User: I have a target, a YqcC family protein from Salinimonas, and a nanobody as the starting design. Both are numbered straight along the chain as shown, not by an antibody scheme.
Target: MLYCAANYHQTIFCVPDKAFIQNQLTKIEQYLKQENLWSAKVPSDAAMSSATPFAADAMPFEQWLQFIYIPKMRDYLAQNDWVPDNMQVAPMAHEVFASNHLTLTHLLMTLDNLSRAKND
Starting nanobody: QVQLVESGGGLVQAGGSLRLACIASGRSLKYDAMAWFRQAPGKEREFVAAIAPGEDTTYYGESVKGRFTISRDNAKNTVYLQMNRLKPEDTAVYFCAADLLLGNDYDNERQYAFWGQGTQVTVSS

Predicted structure:
Amino acid sequence: MLYCAANYHQTIFCVPDKAFIQNQLTKIEQYLKQENLWSAKVPSDAAMSSATPFAADAMPFEQWLQFIYIPKMRDYLAQNDWVPDNMQVAPMAHEVFASNHLTLTHLLMTLDNLSRAKND
Amino acid sequence: QVQLVESGGGLVQAGGSLRLACIASGRSLKYDAMAWFRQAPGKEREFVAAIAPGEDTTYYGESVKGRFTISRDNAKNTVYLQMNRLKPEDTAVYFCAADLLLGNDYDNERQYAFWGQGTQVTVSS
């Protein structure tokens, strides 16, 4: 989803907006569910408290997406009109899944790219 | 619905001490990094201190290292900043922040989701 508007000169501008970002998170969630990567079991308190990037010492990457990334992104969007700065989640998806689940990796890459594009 | 409320600010003479508290409500932040930032008039916001979840590893800005101590009490959903040997240069509004998206980027204010409204600290010479 893109926000499109006309300016005083009748020029159409289409740019990603908050609703687009929220929809990307929904697509990631739906993909995880459709591909049987969505867990019914909540990670332990110790795993949820991991200070390691992506909680790589404590849970599979897809569970980090489900229990940490998606909820924290939604928290951030409730307080802000854009994504957090300098996200690099898609490289981890590529490392974990390689050529599998490319749809997921591309959804994550779209959000990573937005985390750098607004400041340029 | 997460809210962060800072308290403990005020006027203090140089060399003195203050203890700031930041109480979170709405949900537990026990799995999240918590941090303090400060902003002096006319300056950009500066990282002060952060505390990691789990093992409670602490990080400090260079200008406060050795003088300030961050700590947390998960049962009270509260983070503290003990400020000792205060200097006029420490005068600022102090902000509490929580919910860091990615680990290891504790000094990046643009990665914290929740922010308090700030408490004024004024250090007189």
């Amino acid at each position: 989803m893109l926000y499109c508007a006309a300016n005083y000169h009748q020029t159409i501008f289409c740019v990603p907006d908050k609703a687009f970002i929220q929809n990307q998170l929904t697509k990631i969630e739906q993909y995880l569910k459709q591909e049987n990567l969505w867990s019914a079991k909540v990670p332990s308190d110790a795993a949820m408290s991991s200070a390691t990037p992506f909680a790589a010492d404590a849970m599979p990457f897809e569970q980090w997406l489900q229990f940490i990334y998606i909820p924290k992104m939604r928290d951030y969007l409730a307080q802000n009109d854009w994504v957090p700065d300098n996200m690099q989640v898609a490289p981890m998806a590529h490392e974990v899944f390689a050529s599998n689940h490319l749809t997921l990796t591309h959804l994550l890459m779209t959000l990573d790219n937005l985390s750098r594009a607004k400041n340029d | 619905q997460v809210q962060l409320v800072e308290s403990g600010g005020g006027l203090v003479q140089a060399g003195g001490s203050l203890r700031l508290a930041c109480i979170a409500s709405g949900r537990s932040l026990k799995y999240d990094a918590m941090a303090w930032f400060r902003q002096a008039p006319g300056k950009e916001r500066e990282f002060v201190a952060a505390i990691a979840p789990g093992e409670d590893t602490t990080y400090y800005g260079e200008s406060v290292k050795g003088r300030f101590t961050i700590s947390r009490d998960n049962a009270k959903n509260t983070v503290y900043l003990q400020m000792n040997r205060l200097k006029p240069e420490d005068t600022a509004v102090y902000f509490c922040a929580a919910d860091l998206l990615l680990g290891n980027d504790y000094d990046n204010e643009r990665q914290y989701a929740f922010w308090g409204q700030g408490t004024q600290v004024t250090v007189s010479s």
What does the binding site look like?

Expert: It mixes greasy and charged surface. Helices supply Asp45, Met48, Ser49, Trp64, Tyr69, Lys72, Met73, Tyr76 and Gln79; loops add Ser50 to Phe54 and Pro84 to Gln88. In the starting model, the binder's Tyr31 and Lys30 meet the target's Asp45, its Asp32 and Asp99 pair with Lys72, and Leu101 packs among Lys72, Met73, Pro84 and Met87. Structures and outcomes alike are computed: every change in binding described here is a prediction, and none has been measured.

User: The starting nanobody is the template, then. The first design puts leucine in place of Pro53 and serine in place of Tyr112. Pro53, in CDR2, packs on the target's Ser49; Tyr112, in CDR3, only grazes Tyr76. What happens?

Expert: It ranks far worse, so the template stays. The model finds no reliable placement for this variant, which leaves no new contacts to compare. Serine does give up tyrosine's ring, but the old contacts are too slight to explain so large a drop.

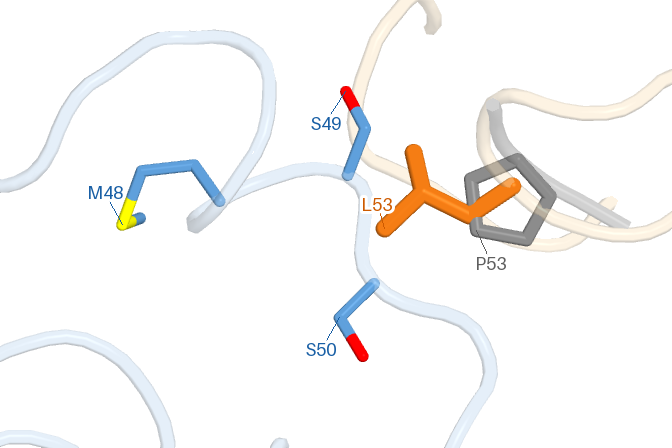
Leucine in place of Pro53, laid onto the earlier pose, with the target's Met48, Ser49 and Ser50 (old side chain gray, new one orange, target blue). In every panel, a dashed line is a polar contact in that particular model; only those that persist from model to model count as bonds in the text.

User: Next, asparagine in place of Tyr31 and isoleucine in place of Leu100. Tyr31, in CDR1, hydrogen-bonds to Asp45 and packs on Asp45, Met48 and Ser49. Leu100, in CDR3, offers a backbone hydrogen bond to Lys72.

Expert: The modelled interaction gets far weaker, and the template is kept. Again the prediction gives no trustworthy pose. Asparagine is smaller than tyrosine and has no ring, so lost packing at 31 is a likely part of the cost, but the two swaps can't be separated.

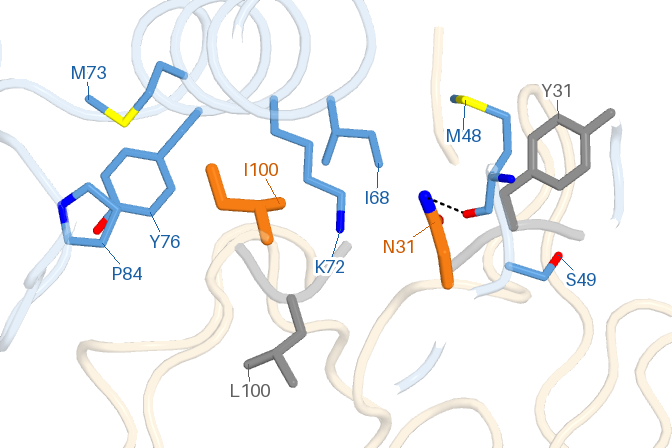
Asparagine in place of Tyr31 and isoleucine in place of Leu100, with target residues including Met48, Ser49, Lys72 and Tyr76.

User: What about phenylalanine in place of Tyr31, with serine in place of Asp99? Asp99, in CDR3, packs on Lys72 and forms a salt bridge with it, but also sits near the target's Asp75, a like charge.

Expert: A predicted loss, though not one of the largest; the template holds. Phe31 keeps the packing on Asp45, Met48 and Ser49 but not the hydrogen bond to Asp45, since phenylalanine lacks the hydroxyl. Ser99 makes no steady contact, so the salt bridge goes too. Either loss could matter.

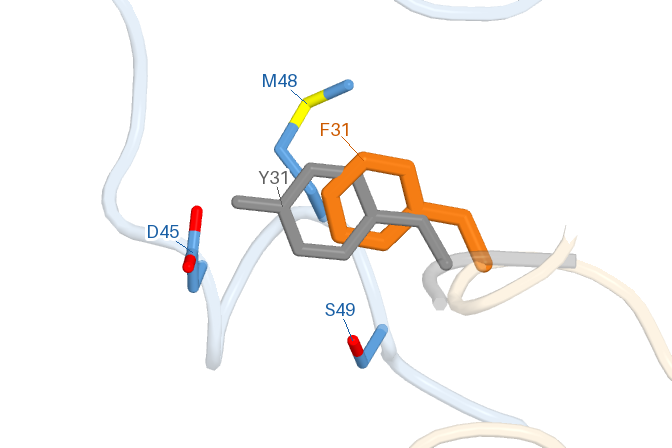
Phenylalanine in place of Tyr31, beside the target's Asp45, Met48 and Ser49.

User: Now two CDR3 swaps: methionine in place of Tyr106, which lightly touches Ala51, and alanine in place of Asn108, which lightly touches Asp85.

Expert: This design ranks far worse, and the template is unchanged. No dependable pose comes out of the model. Since both old residues had only glancing contact with the target, the contacts don't explain the size of the fall.

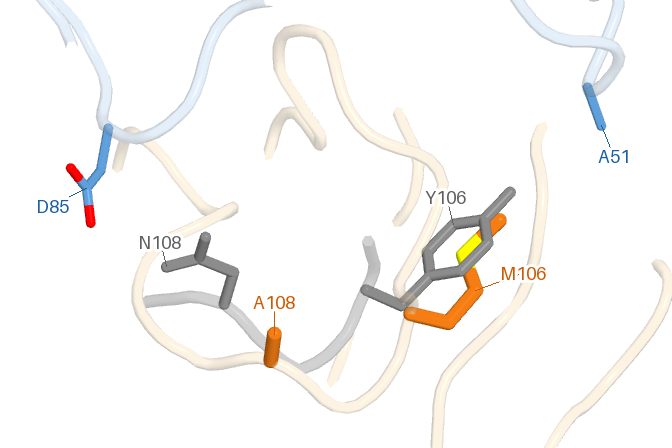
Methionine in place of Tyr106 and alanine in place of Asn108, with the target's Ala51 and Asp85.

User: Try arginine in place of Tyr31, which bonds to Asp45 and packs around it, plus tyrosine in place of Leu100, whose backbone bonds to Lys72.

Expert: Another large predicted loss, so the template stays put. Arginine's positive charge might look welcome beside Asp45, yet the variant has no settled placement to show whether they pair. Tyrosine is also much bulkier than leucine, and which swap does the harm is open.

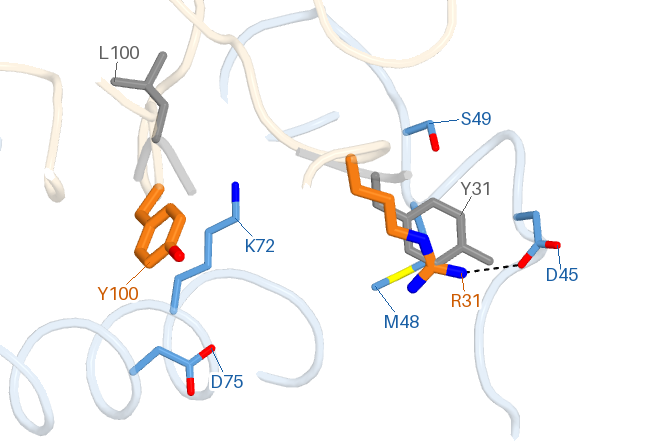
Arginine in place of Tyr31 and tyrosine in place of Leu100, with the target's Asp45, Met48, Ser49, Lys72 and Asp75.

User: And tryptophan in place of Tyr31, with arginine in place of Asp99, the residue paired with Lys72?

Expert: Far weaker in the model, and the template carries on. The pose is too uncertain to read contacts from. Arg99 reverses the charge facing Lys72, so repulsion is a plausible cost, though the larger ring at 31 may contribute.

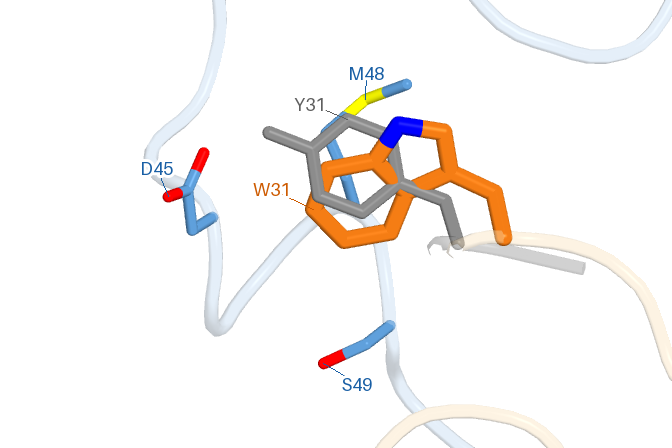
Tryptophan in place of Tyr31, with the target's Asp45, Met48 and Ser49.

User: Next, isoleucine in place of that same Asp99, together with tyrosine in place of Gly103, a CDR3 residue that just brushes Ala51.

Expert: This one ranks better and becomes the template. Ile99 has no steady contact, so the salt bridge is gone, but Lys72 still has the binder's Asp32 nearby. Tyr103 now packs on Phe54, Trp64, Met87 and Val89. That new greasy contact probably helps, as may removing a negative charge from near Asp75; the pair was tested only together.

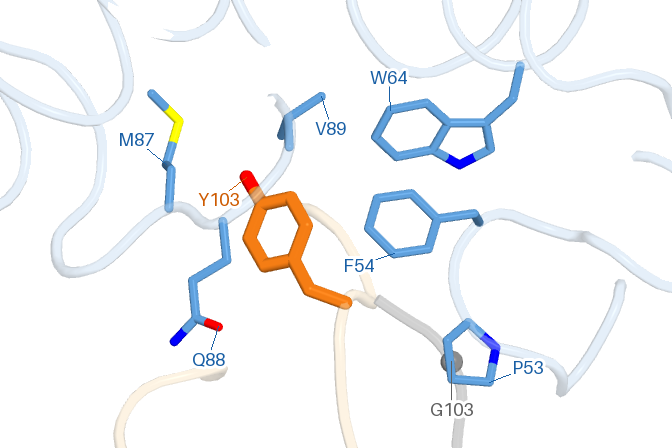
Tyrosine in place of Gly103, with the old binder laid onto the new pose, near the target's Phe54, Trp64, Met87 and Val89.

User: From that template, a single swap: isoleucine in place of Tyr103, which packs on Phe54, Trp64, Met87 and Val89.

Expert: There is a further predicted gain, and the template now carries Ile103. It still packs on Phe54, Trp64 and Met87, and trades Val89 for Gln88. Leu102 also picks up Ala51. With only one change, the credit is clear: a compact greasy side chain seems to suit this pocket better than a large ring with a polar hydroxyl.

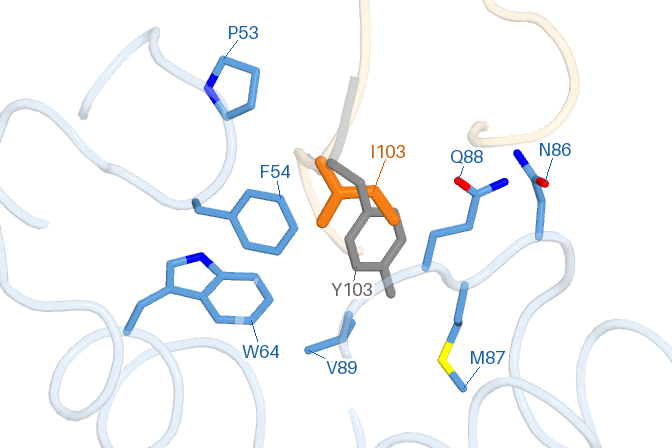
Isoleucine in place of Tyr103, with the target's Phe54, Trp64, Met87 and Gln88 among the residues drawn.

User: How about isoleucine in place of Leu100 and asparagine in place of Tyr106? In this template Leu100 packs on Lys72, Tyr76 and Pro84 besides its backbone bond to Lys72, and Tyr106's side chain hydrogen-bonds to the backbone of Ala51.

Expert: It falls far behind, and the template is retained. The variant can't be placed with confidence. Isoleucine is as greasy as leucine but branches closer to the backbone, so shape may matter at 100; the loss of tyrosine at 106 is an equally live explanation.

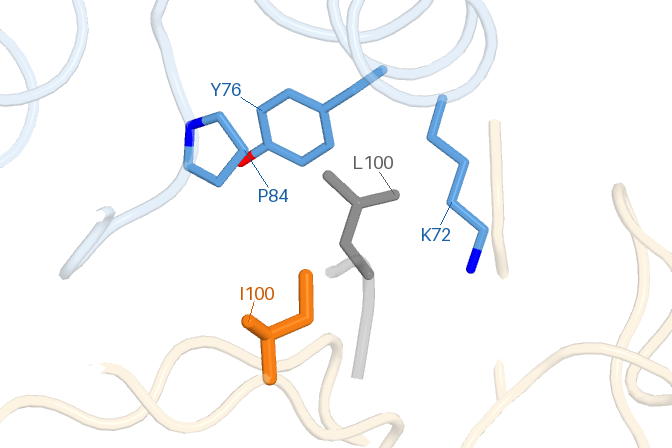
Isoleucine in place of Leu100, laid onto the earlier pose, with the target's Lys72, Tyr76 and Pro84.

User: Then glutamine in place of Pro53, which packs on Ser49, and serine in place of Ile103, which packs on Phe54, Trp64, Met87 and Gln88.

Expert: The modelled interaction weakens greatly; the template remains. Gln53 still packs on Ser49, but Ser103 has no steady contact and the whole binder shifts. Small, polar serine can't replace isoleucine's greasy contact, which is the likelier problem, though Gln53 isn't cleared.

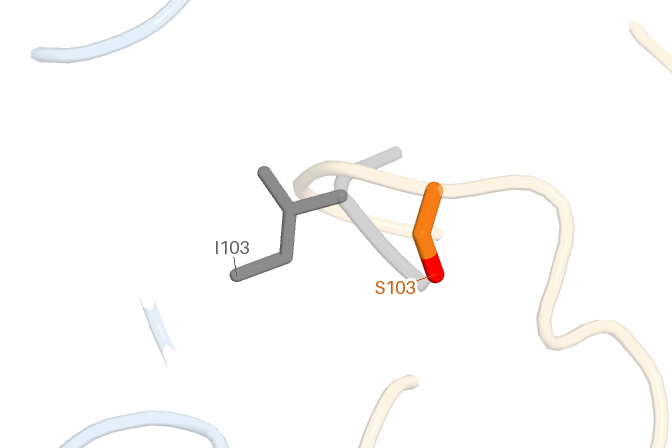
Serine in place of Ile103, with the old binder laid onto the new pose and no target residue close enough to be drawn.

User: Two glycines next: one in place of Ala52 in CDR2, which packs on the target's Ala51, and one in place of Asn104 in CDR3, which lightly touches the target's Pro53.

Expert: This design ranks better, so both glycines join the template. Gly52 and Gly104 make only slight contact themselves. Around them, the binder's Pro53 gains Ser50 and Ala51, and Thr57 gains Ala51. Perhaps the smaller residues allow a closer fit, but neither was tested alone.

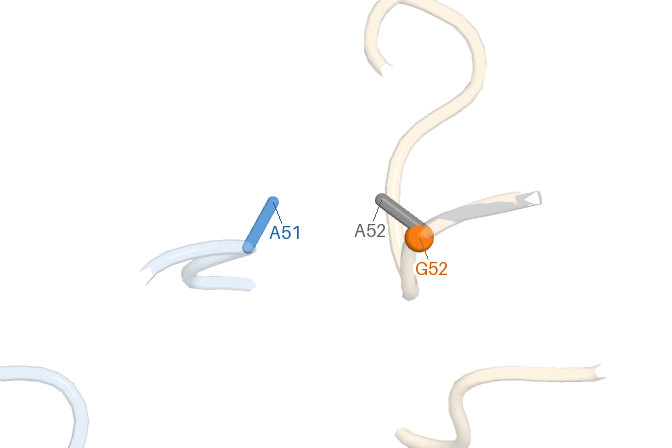
Glycine in place of Ala52, beside the target's Ala51.

User: With that template, what does glycine in place of Ile103 do? The isoleucine still packs on Phe54, Trp64, Met87 and Gln88.

Expert: It ranks worse, and Ile103 stays. Gly103 only skims the target's Pro53 and Phe54, and Arg110 loses its salt bridge with Asp85. As the only swap, it shows that the model values a side chain here, most likely for its greasy contact.

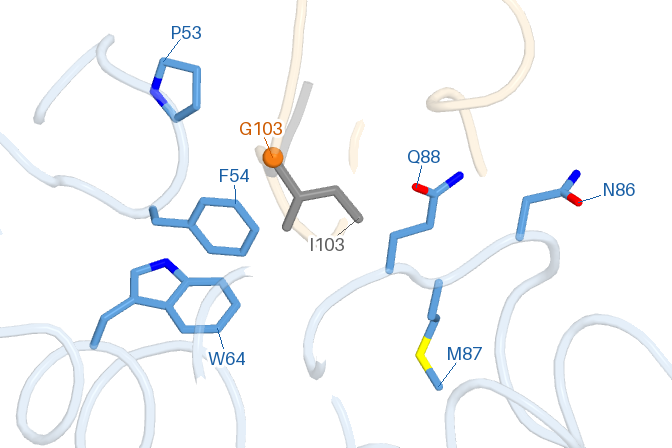
Glycine in place of Ile103, with target residues including Phe54, Trp64, Met87 and Gln88.

User: Aspartate in place of Tyr31, then, with methionine in place of Ile99. Tyr31 has its bond to Asp45 and its packing; Ile99 lightly touches Lys72.

Expert: The two designs come out about level, and the template is left as it was. Asp31 drops the packing and hydrogen-bonds to Ser49 instead, while Met99 has no steady contact. Arg110 also loses its salt bridge with Asp85. The contacts don't explain why these losses cost so little.

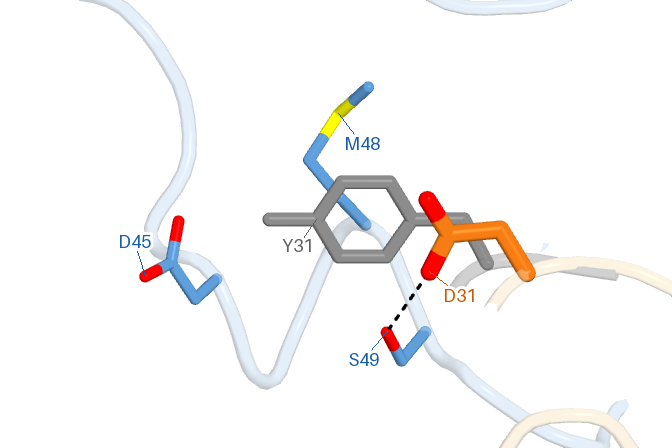
Aspartate in place of Tyr31, with the target's Asp45, Met48 and Ser49.

User: What if phenylalanine goes in place of Ile103, and serine in place of Arg110, which forms a salt bridge with Asp85 and packs on Asn86?

Expert: A predicted loss; the template stands. Phe103 keeps Phe54, Met87 and Gln88 but not Trp64. Ser110 still packs on Asn86, but, being uncharged, can't form the salt bridge. That missing charge is a reasonable suspect, alongside the bulkier ring at 103.

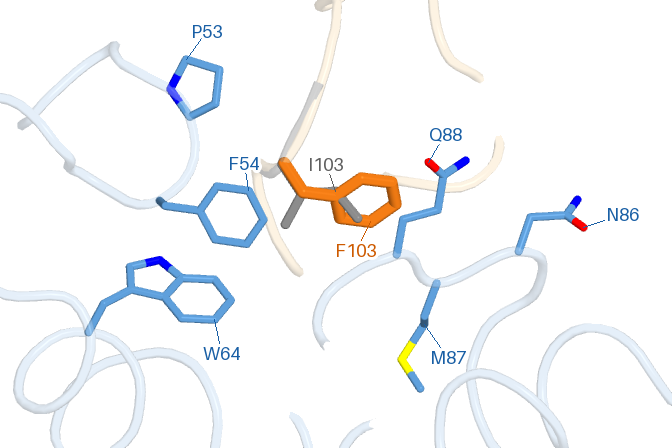
Phenylalanine in place of Ile103, with target residues including Phe54, Trp64, Met87 and Gln88.

User: Consider glycine in place of Ile103 again, now with asparagine in place of Gly104, which lightly touches the target's Pro53.

Expert: It ranks far worse, and the template doesn't move. Gly103 has no steady contact, Asn104 packs on the target's Pro53, and the binder shifts. Glycine at 103 alone gave a smaller drop, so Asn104 seems to add harm despite gaining a contact.

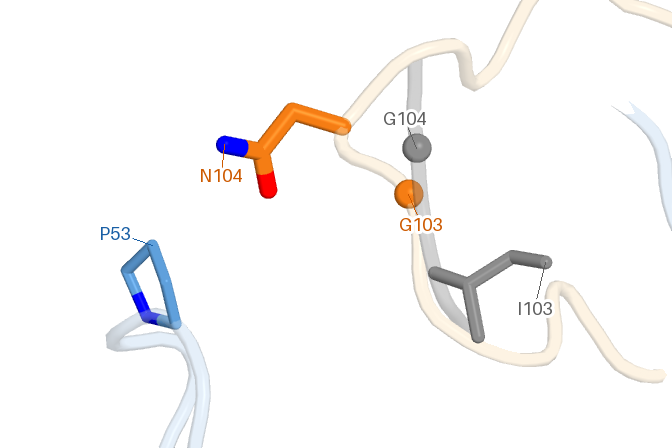
Glycine in place of Ile103 and asparagine in place of Gly104, with the old binder laid onto the new pose, near the target's Pro53.

User: Now alanine in place of Leu101, which packs on Trp64, Tyr69, Lys72 and Met73, and serine in place of Asn108, which lightly touches Asn86.

Expert: Much weaker in the model, so Leu101 and Asn108 are kept. Ala101 reaches only Pro84, Ser108 has no steady contact, and the pose shifts. Leu102 moves onto Trp64 and Tyr69, evidently without making up the difference. Alanine is probably too small to fill leucine's place.

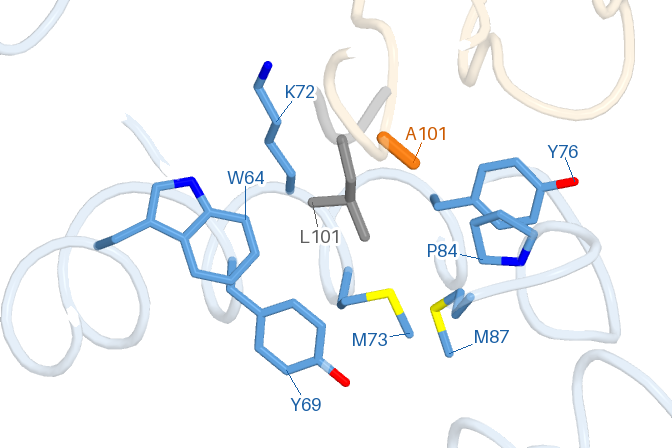
Alanine in place of Leu101, with target residues including Trp64, Tyr69, Lys72 and Met73.

User: And valine in place of Leu102, with isoleucine in place of Phe114? Leu102 packs on Ala51, Thr52 and the target's Pro53 and shares a backbone hydrogen bond with Phe54; Phe114 packs on Tyr76.

Expert: This ranks worse, and the template is kept. Val102 retains the backbone bond but loses the packing, and Ile114 loses steady contact with Tyr76. Valine is shorter than leucine and isoleucine has no ring, so both swaps plausibly cost something.

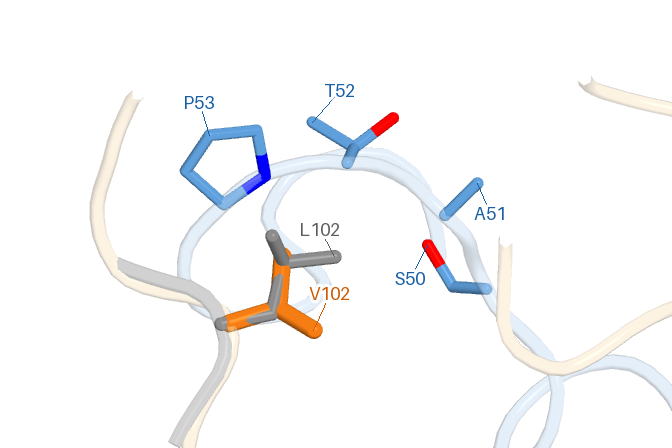
Valine in place of Leu102, with the target's Ser50, Ala51, Thr52 and Pro53.

User: Which design is best overall?

Expert: The template that took on the two glycines. It differs from the start by Gly52, Ile99, Ile103 and Gly104, and is predicted to rank far better than the starting nanobody.
Best design: QVQLVESGGGLVQAGGSLRLACIASGRSLKYDAMAWFRQAPGKEREFVAAIGPGEDTTYYGESVKGRFTISRDNAKNTVYLQMNRLKPEDTAVYFCAAILLLIGDYDNERQYAFWGQGTQVTVSS

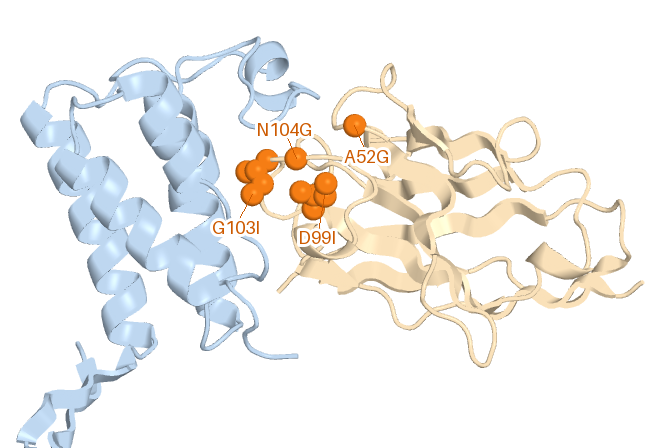
The whole final complex, target pale blue and binder pale orange, with the side chains that differ from the start as orange spheres.

User: So what does this target want from a binder?

Expert: The predictions favor a greasy CDR3 ridge with charges at its edges. Position 103 is the best-supported lesson: isoleucine beats tyrosine and glycine in single swaps, and designs with serine or phenylalanine there also fall, though with partners. Leucines at 100, 101 and 102 look worth keeping, since every design that changes one ranks lower, always alongside a second swap.

At the edges, Asp32 faces Lys72, Lys30 faces Asp45, and Arg110 faces Asp85; of these, only Arg110 was varied, in a losing pair. Position 99 doesn't need its aspartate: isoleucine sits in the best design, while arginine, a like charge to Lys72, appears in a far weaker one. Tyrosine at 31 is a sound default, but aspartate there came out level, so it isn't strictly required. Keep Tyr106 for its bond to Ala51's backbone, and small glycines at 52 and 104, with the caution that their separate effects are unproven.

Avoid polar or missing side chains at 103, trimming Leu101, and judging a swap by one new contact: Asn104 gained one and the design still sank.